# Nanobody substitutions against a WYL domain-containing protein

The binder covers a surface of strands and loops on a WYL domain-containing protein from Neorhizobium, where small nonpolar side chains lie among positively charged arginines. Every structure and outcome described here comes from computation, and none has been measured in an experiment.

Target sequence, possibly one domain of the protein: MRKISYPNIIIGAIERRRIIELRYKDVRRRVRPHILGYVGEGALALSAWQVAGTGSGWRLFHVDDIGDLTETEAGFRSPARGYNPNDPAFSRIIERL

Starting nanobody: QVQLVESGGGMVQPGGSLRLSCAASGFTSSKGIMSWVRRAPGKGPEWVSTIWLVDGFTSYADSVKGRFTISRDNAKNTLYLQMNSLKPEDTALYYCARNDYYDDPNDYDHWGQGTQVTVSS

The two are predicted to dock like this:
Amino acid sequence: MRKISYPNIIIGAIERRRIIELRYKDVRRRVRPHILGYVGEGALALSAWQVAGTGSGWRLFHVDDIGDLTETEAGFRSPARGYNPNDPAFSRIIERL
Amino acid sequence: QVQLVESGGGMVQPGGSLRLSCAASGFTSSKGIMSWVRRAPGKGPEWVSTIWLVDGFTSYADSVKGRFTISRDNAKNTLYLQMNSLKPEDTALYYCARNDYYDDPNDYDHWGQGTQVTVSS
């Protein structure tokens, strides 16, 4: 899958409340996606709760550094603990829970 | 109607092995996770291992990586935990847990009653 489609995959997974699998810093991870948007000086990023990989908890993934992105058929029902839909790290939000 | 029943616990010397089983019944979904969680004396629950029911993906706590293996027999609807190279620190009540969704990892909808593992000289 080419990286140009990654924002649309992430948007769909947020809308469907589906777990996504991705490679980041050479580690395969499974995450609950929460916010896709721009941070800092315009980098596209995904805020997500990691459920497998380098531990669990909130992570911010720069989309340009994501590889092997796929939506799984696994679902989640509610936002992860500590979710802030107005996370101040984002200057512009494209999609959120 | 849904039920999780653990078995296979017991007493074993350090370096020994045990295989835990969890018989699951009443579940109709192939989605979600099944996990082993343990509770040592005087401690809170500690996540051990998870298997993802949709595709068999597995994950392990750092303290058990390389020694424990989670697996599932779909035909018998049974979850296993093969525990090798057991240490006294592995002594705990081991619970089987299941969630049909990937919500908070400490928020399982279904729990068994647990099976005791004791590792001592």

Residues are numbered sequentially along each chain, without an antibody numbering scheme. The binder's CDR2 loop lies around target Arg30, and its CDR3 loop runs along target Gly75 to Arg81. Each variant is made from, and compared with, the baseline, meaning the best design so far.

## W52D/Y101E

Q: Binder Trp52 in CDR2 rests against target Ile19, Arg30, Val51 and Ala74, while binder Tyr101 in CDR3 covers target Gly75, Phe76 and Arg77. What happens when both become acidic?

A: Predicted affinity falls sharply, and the starting design remains the baseline. No reliable complex emerges. Charge probably cannot replace the packing of two rings, even near arginines, though the two effects cannot be separated.

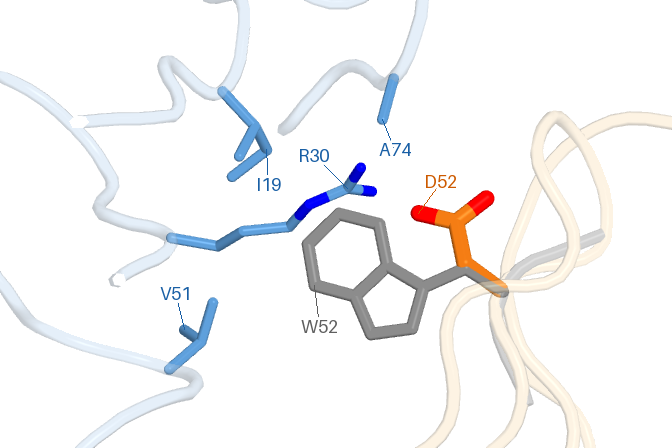
W52D is overlaid on the earlier pose, with the old side chain gray, the new one orange, and target Ile19, Arg30, Val51 and Ala74 blue. The close-ups each come from a single predicted structure, whose polar contacts are dashed; the description keeps to bonds found in a majority of the models.

## F57Y

Q: Binder Phe57 in CDR2 lies against target Arg28, Arg30 and Ala52. What does adding a hydroxyl do?

A: The substitution is expected to hurt and is dropped. The binder's placement becomes uncertain, perhaps because the site poorly accommodates a polar group at the ring's tip.

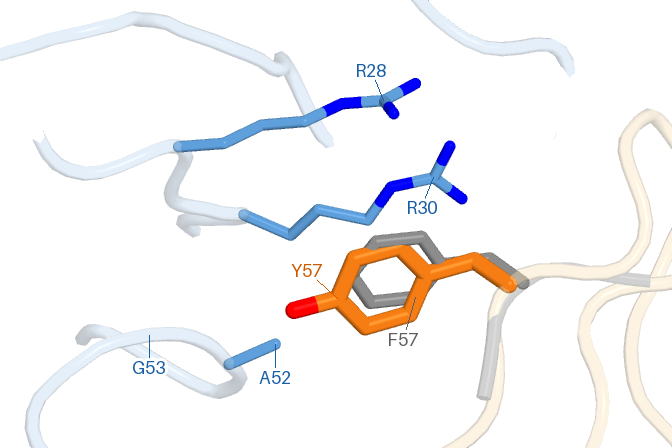
F57Y is shown with target Arg28, Arg30, Ala52 and Gly53.

## Y102V

Q: Binder Tyr102 in CDR3 touches target Ile19 and Ala74, and its backbone hydrogen-bonds to that of target Gly75. How does the smaller valine fare?

A: Predicted affinity rises, and Y102V enters the baseline. Valine keeps the backbone bond and nestles against target Ile19 and Val51, while binder Phe57 loses contact with target Arg28. A compact, branched side chain may fit this nonpolar patch more neatly.

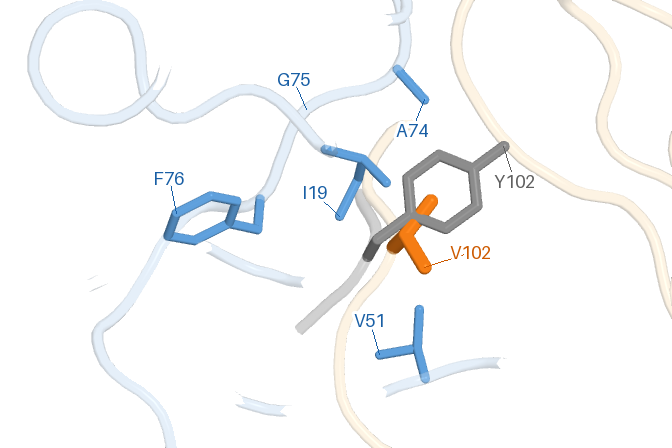
Y102V appears beside target Ile19, Val51, Ala74 and Gly75.

## D109Y

Q: Binder Asp109 in CDR3 forms a salt bridge with target Arg77. What if tyrosine takes its place?

A: This variant scores below the baseline, so Asp109 stays. Its binding geometry is unresolved, but a neutral ring cannot form the salt bridge, which is the likely cost.

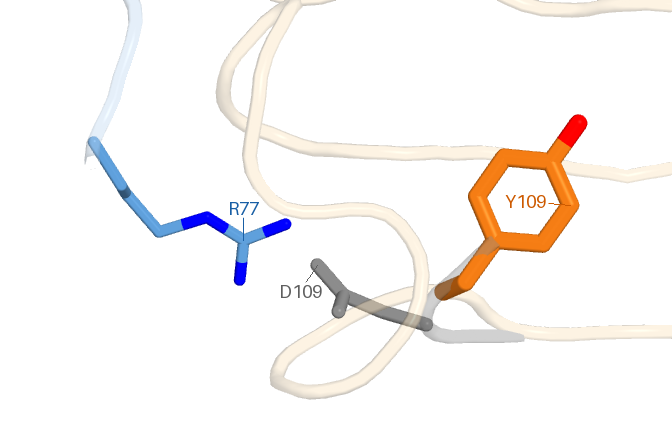
D109Y is overlaid on the earlier pose beside target Arg77.

## V102M

Q: Binder Val102 contacts target Ile19 and Val51 and shares a backbone hydrogen bond with target Gly75. How does methionine compare?

A: It is expected to hurt greatly, and valine is kept. The prediction settles on no dependable arrangement. Size alone is an unlikely explanation, since the larger tyrosine is accommodated in the starting design; methionine's flexibility or shape may matter more.

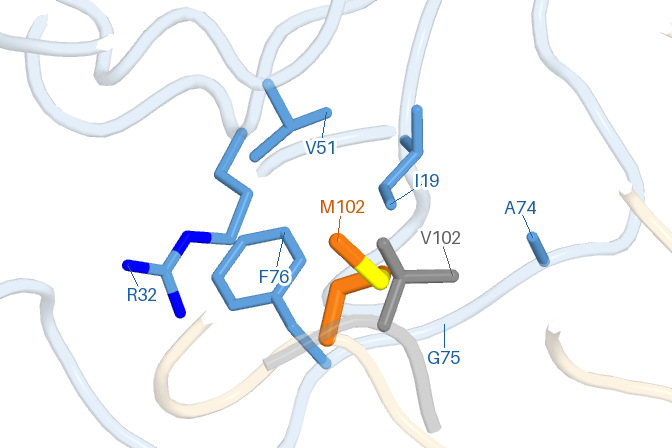
V102M is shown among target Ile19, Arg32, Val51 and Gly75.

## W52Q

Q: Binder Trp52 spans target Ile19, Arg30, Val51 and Ala74. What follows from changing it to glutamine?

A: The variant is expected to be a much weaker binder and is set aside. It cannot be placed with confidence. A flexible amide is probably a poor substitute for a flat ring on this largely nonpolar patch.

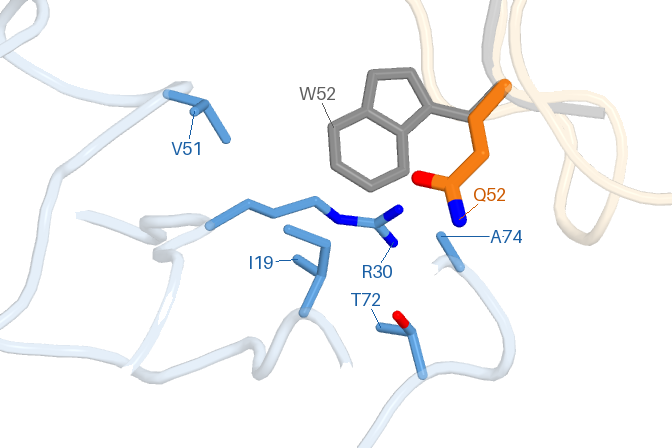
W52Q is overlaid on the earlier pose near target Ile19, Arg30, Val51 and Ala74.

## D103Y

Q: Binder Asp103 in CDR3 makes salt bridges with target Arg32 and Arg77, also touching the latter and hydrogen-bonding to its backbone. What does tyrosine do here?

A: Predicted affinity falls steeply, leaving the baseline unchanged. No trustworthy contacts can be read. Removing a negative charge from between two arginines is a plausible cause.

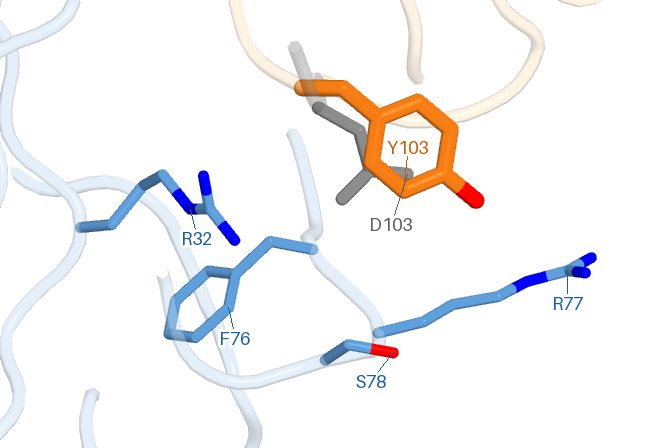
D103Y appears with target Arg32, Phe76, Arg77 and Ser78.

## W52Y/V102E

Q: Binder Trp52 and Val102 both touch target Ile19 and Val51, and the tryptophan also reaches target Arg30 and Ala74. What if they become tyrosine and glutamate, respectively?

A: The pair scores far below the baseline, and neither is kept. The modelled complex is unreliable. Glutamate may bury a charge against nonpolar residues, but tyrosine's share of the loss is unknown.

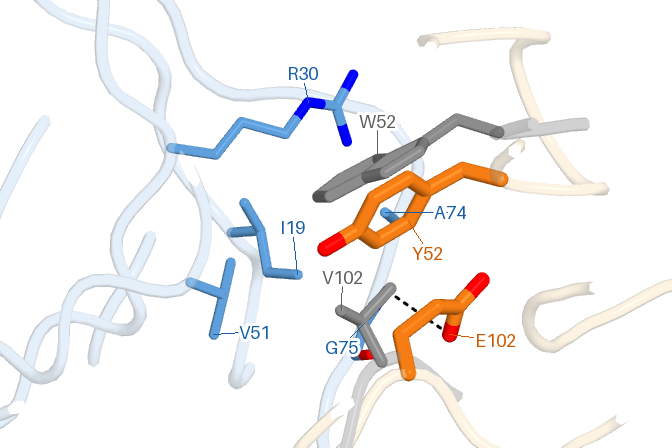
W52Y/V102E is shown with target Ile19, Arg30, Val51, Ala74 and Gly75.

## D103S

Q: Binder Asp103 pairs with target Arg32 and Arg77. How does serine, small and polar, perform there?

A: Serine is expected to hurt badly, so aspartate remains. The binder finds no well-defined position. With both a small and a large neutral residue losing ground, missing charge looks a better explanation than crowding.

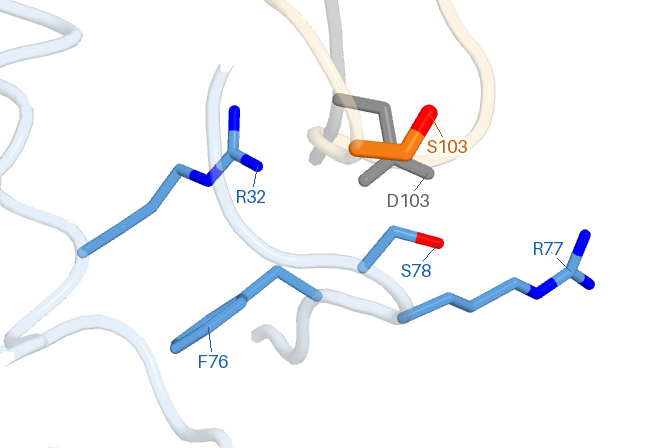
D103S appears beside target Arg32, Phe76, Arg77 and Ser78.

## W52I

Q: The ring of binder Trp52 covers target Ile19, Arg30, Val51 and Ala74. What happens with branched, nonpolar isoleucine?

A: Predicted affinity falls a long way, and the baseline stands. The new contacts are too uncertain to describe. Hydrophobicity alone seems insufficient here, and a flat face against target Arg30 may be needed.

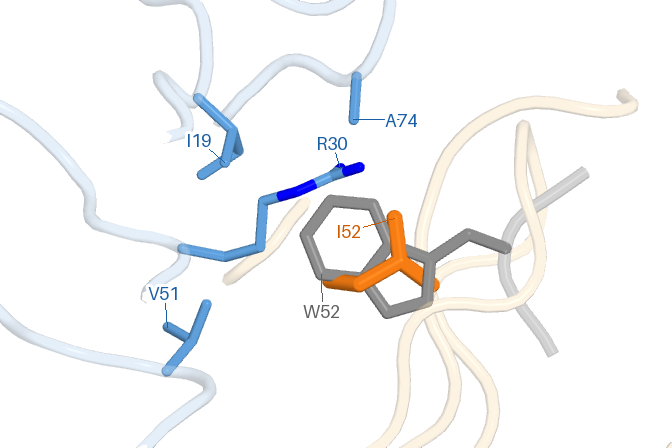
W52I is shown among target Ile19, Arg30, Val51 and Ala74.

## D55G/F57Y

Q: In CDR2, binder Asp55 forms a salt bridge with target Arg30, and binder Phe57 leans on target Arg30 and Ala52. What do glycine and tyrosine, respectively, do together?

A: The result is expected to be a far weaker binder and is discarded. No convincing complex is predicted. F57Y alone scores below an earlier baseline, and losing the salt bridge probably adds to the damage, although D55G is not tested separately.

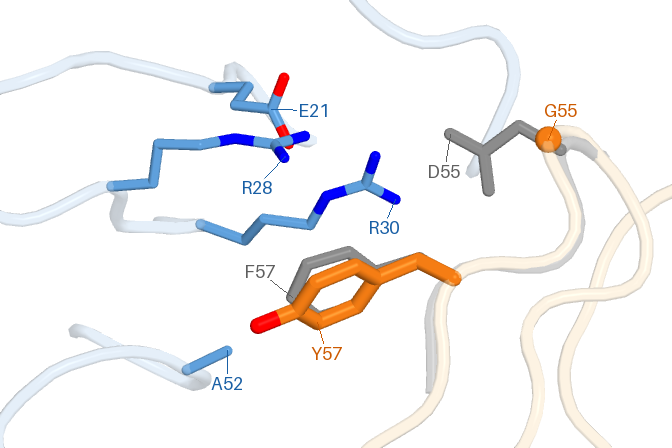
D55G/F57Y is overlaid on the earlier pose near target Glu21, Arg28, Arg30 and Ala52.

## Y101S

Q: Binder Tyr101 lies along target Gly75, Phe76 and Arg77. What is the effect of serine, another hydroxyl-bearing residue?

A: It scores well below the baseline, a large loss that is not carried forward. Where the binder sits is unclear. Serine is probably too short to cover the target loop as the ring does.

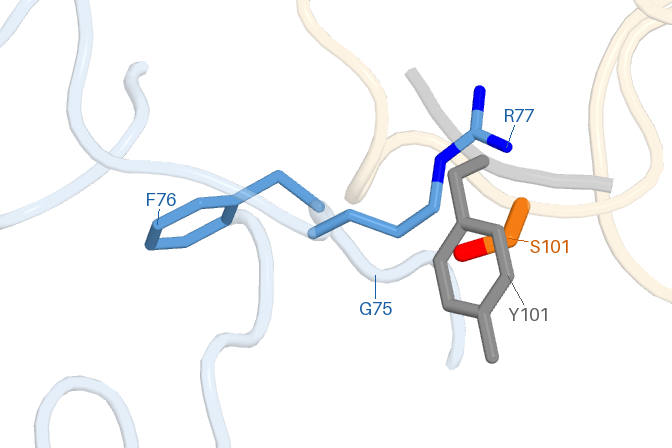
Y101S is overlaid on the earlier pose beside target Gly75, Phe76 and Arg77.

## W52H

Q: Binder Trp52 meets target Ile19, Arg30, Val51 and Ala74. How does histidine's smaller, polar ring fare?

A: Predicted affinity falls, though less than with glutamine or isoleucine, and tryptophan stays. Histidine trades the packing for a hydrogen bond to target Arg30. Binder Lys31 gains a backbone bond with target Gly75, binder Phe57 touches target Arg28, and binder Asp104 pairs with target Arg81, while binder Asn99 loses its hydrogen bond to target Arg77. The gains apparently do not repay the lost nonpolar contact.

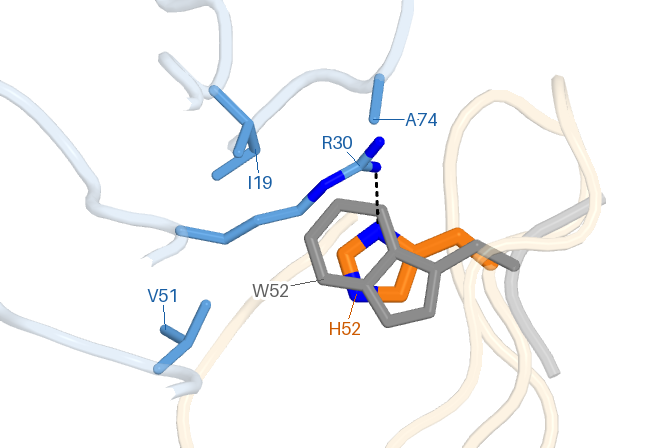
W52H appears with target Ile19, Arg30, Val51 and Ala74.

## W52F

Q: Binder Trp52 sits against target Ile19, Arg30, Val51 and Ala74. How does phenylalanine's smaller, nonpolar ring fare?

A: Predicted affinity rises sharply, and W52F joins Y102V in the baseline. Phenylalanine contacts just target Arg30 and Ala74. Binder Lys31 gains a backbone bond with target Gly75, and binder Asn99 loses its bond to target Arg77. Both shifts also occur with histidine, so they cannot alone explain the gain. A compact, nonpolar aromatic ring may simply fit best, despite touching fewer residues.

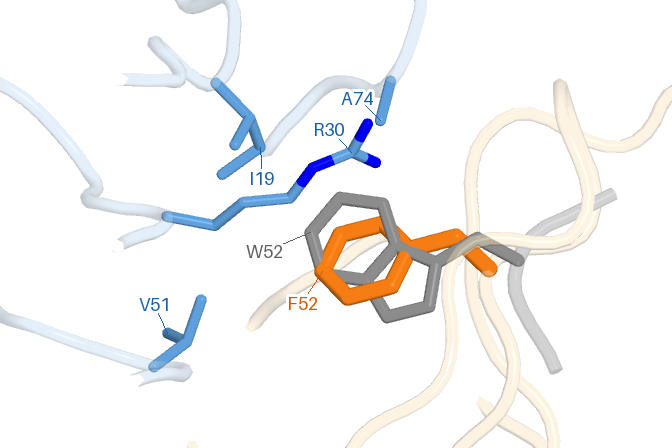
W52F appears with target Ile19, Arg30, Val51 and Ala74.

## F57Q

Q: In this baseline, binder Phe57 contacts target Arg28, Arg30 and Ala52. What if it becomes glutamine?

A: The substitution is expected to hurt severely and is rejected. It yields no dependable structure of the complex. The amide presumably lacks the broad surface that a ring offers to arginine side chains.

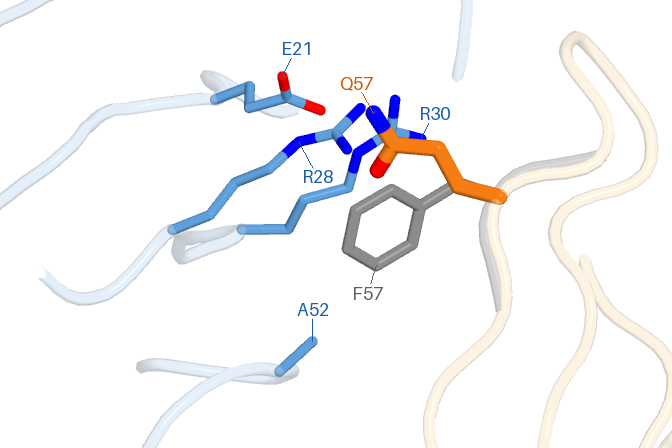
F57Q is overlaid on the earlier pose near target Glu21, Arg28, Arg30 and Ala52.

## D55W

Q: Binder Asp55 pairs its charge with target Arg30. What does tryptophan do in its place?

A: The variant scores far below the baseline, so Asp55 is retained. Its orientation on the target is uncertain. The lost salt bridge, the added bulk or both could be responsible.

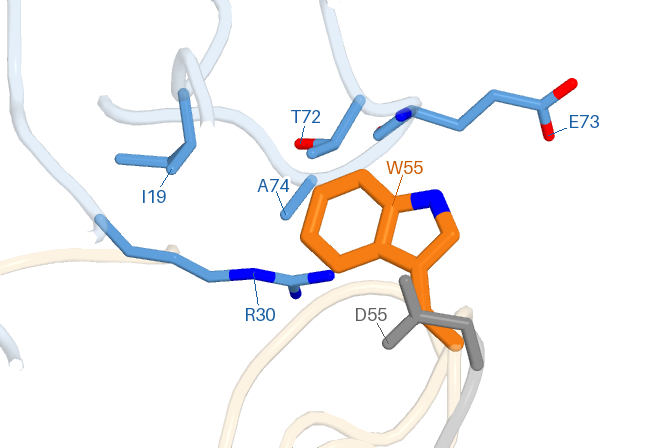
D55W is overlaid on the earlier pose near target Ile19, Arg30, Glu73 and Ala74.

## F57W

Q: Binder Phe57 rests on target Arg28, Arg30 and Ala52. What comes of enlarging the ring to tryptophan?

A: This is expected to be a weaker binder, and phenylalanine stays. Tryptophan still touches target Arg30 and Ala52 but leaves target Arg28, while binder Asp104 gains a salt bridge with target Arg32. The larger ring may sit less well beside the arginines.

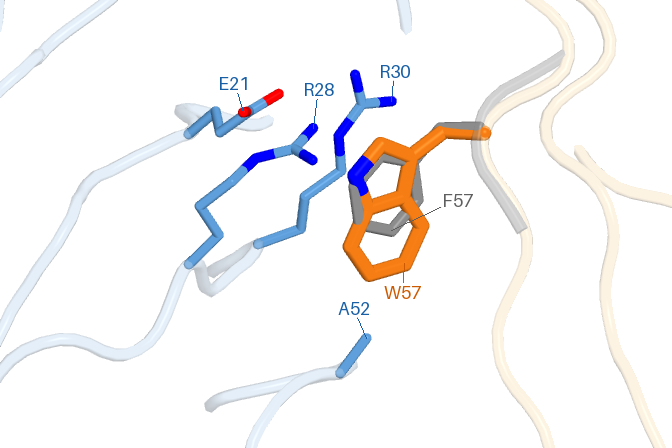
F57W is shown with target Glu21, Arg28, Arg30 and Ala52.

## V54Q/Y101F

Q: Binder Val54 in CDR2 touches target Glu73 and Ala74, and binder Tyr101 covers target Gly75, Phe76 and Arg77. What if they become glutamine and phenylalanine, respectively?

A: Together they are expected to help, and both enter the baseline. Glutamine hydrogen-bonds to target Glu73, and phenylalanine preserves the ring's contacts. Binder Ser59 now touches target Ala52 and hydrogen-bonds to the backbone of target Val51. Binder Lys65, in the framework, bonds to the backbone of target Gly53, while binder Lys31 loses its bond with target Gly75. An amide plausibly suits the target glutamate better than valine does, but neither substitution can be credited alone.

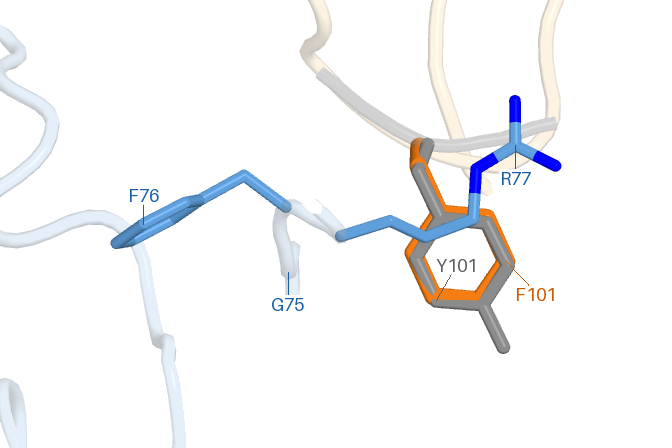
Y101F is shown beside target Gly75, Phe76 and Arg77.

## D103W

Q: Binder Asp103 now engages target Arg77 through packing, a salt bridge and a hydrogen bond to its backbone. How does tryptophan compare?

A: Predicted affinity falls heavily, and the baseline holds. No credible binding arrangement appears. As with tyrosine and serine, loss of the carboxylate is the likeliest reason.

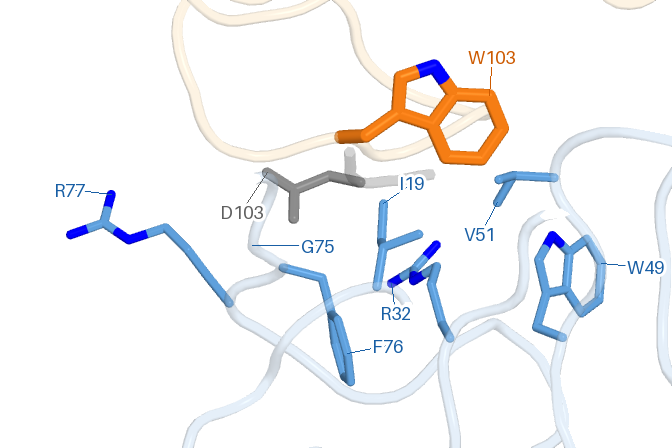
D103W appears among target Ile19, Arg32, Trp49, Phe76 and Arg77.

## W52F/V54Q/Y101F/Y102V

The best design overall carries these four substitutions and is expected to be a much stronger binder than the starting nanobody.

Final sequence: QVQLVESGGGMVQPGGSLRLSCAASGFTSSKGIMSWVRRAPGKGPEWVSTIFLQDGFTSYADSVKGRFTISRDNAKNTLYLQMNSLKPEDTALYYCARNDFVDDPNDYDHWGQGTQVTVSS

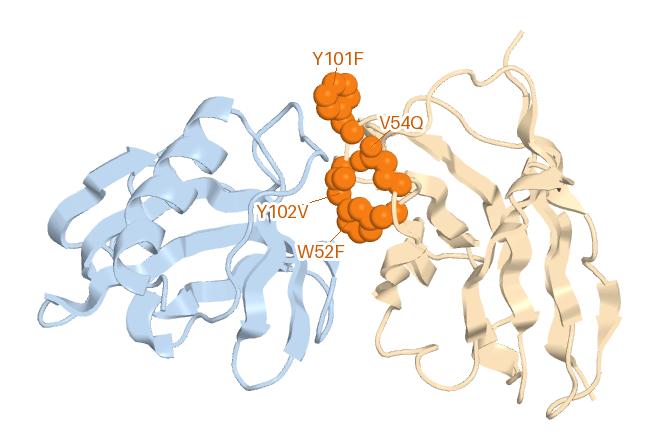
The final complex shows the target in pale blue and the binder in pale orange, with the W52F/V54Q/Y101F/Y102V side chains as orange spheres.

## What this target wants from a binder

Around target Arg30, the predictions favor two nonpolar rings and an acid from CDR2: binder Phe52, Phe57 and Asp55. Phenylalanine scores above every alternative tried at both ring positions, including the larger tryptophan.

In CDR3, they favor a ring at binder position 101 over target Gly75 to Arg77, and a compact valine at 102 against target Ile19 and Val51, with its backbone bonded to target Gly75. Binder Phe101 is favored together with Gln54, which reaches target Glu73, though the evidence covers only the pair. Binder Asp103 and Asp109 supply negative charge to target Arg77, and every replacement tried at 103 brings a large predicted loss.

The predictions argue against replacing the aspartates at binder positions 55, 103 and 109 with neutral residues, removing the rings at 52, 57 and 101, adding a hydroxyl or bulk at 57, and placing methionine at 102. Overall, they favor closely fitting nonpolar side chains flanked by acids that meet the target's arginines.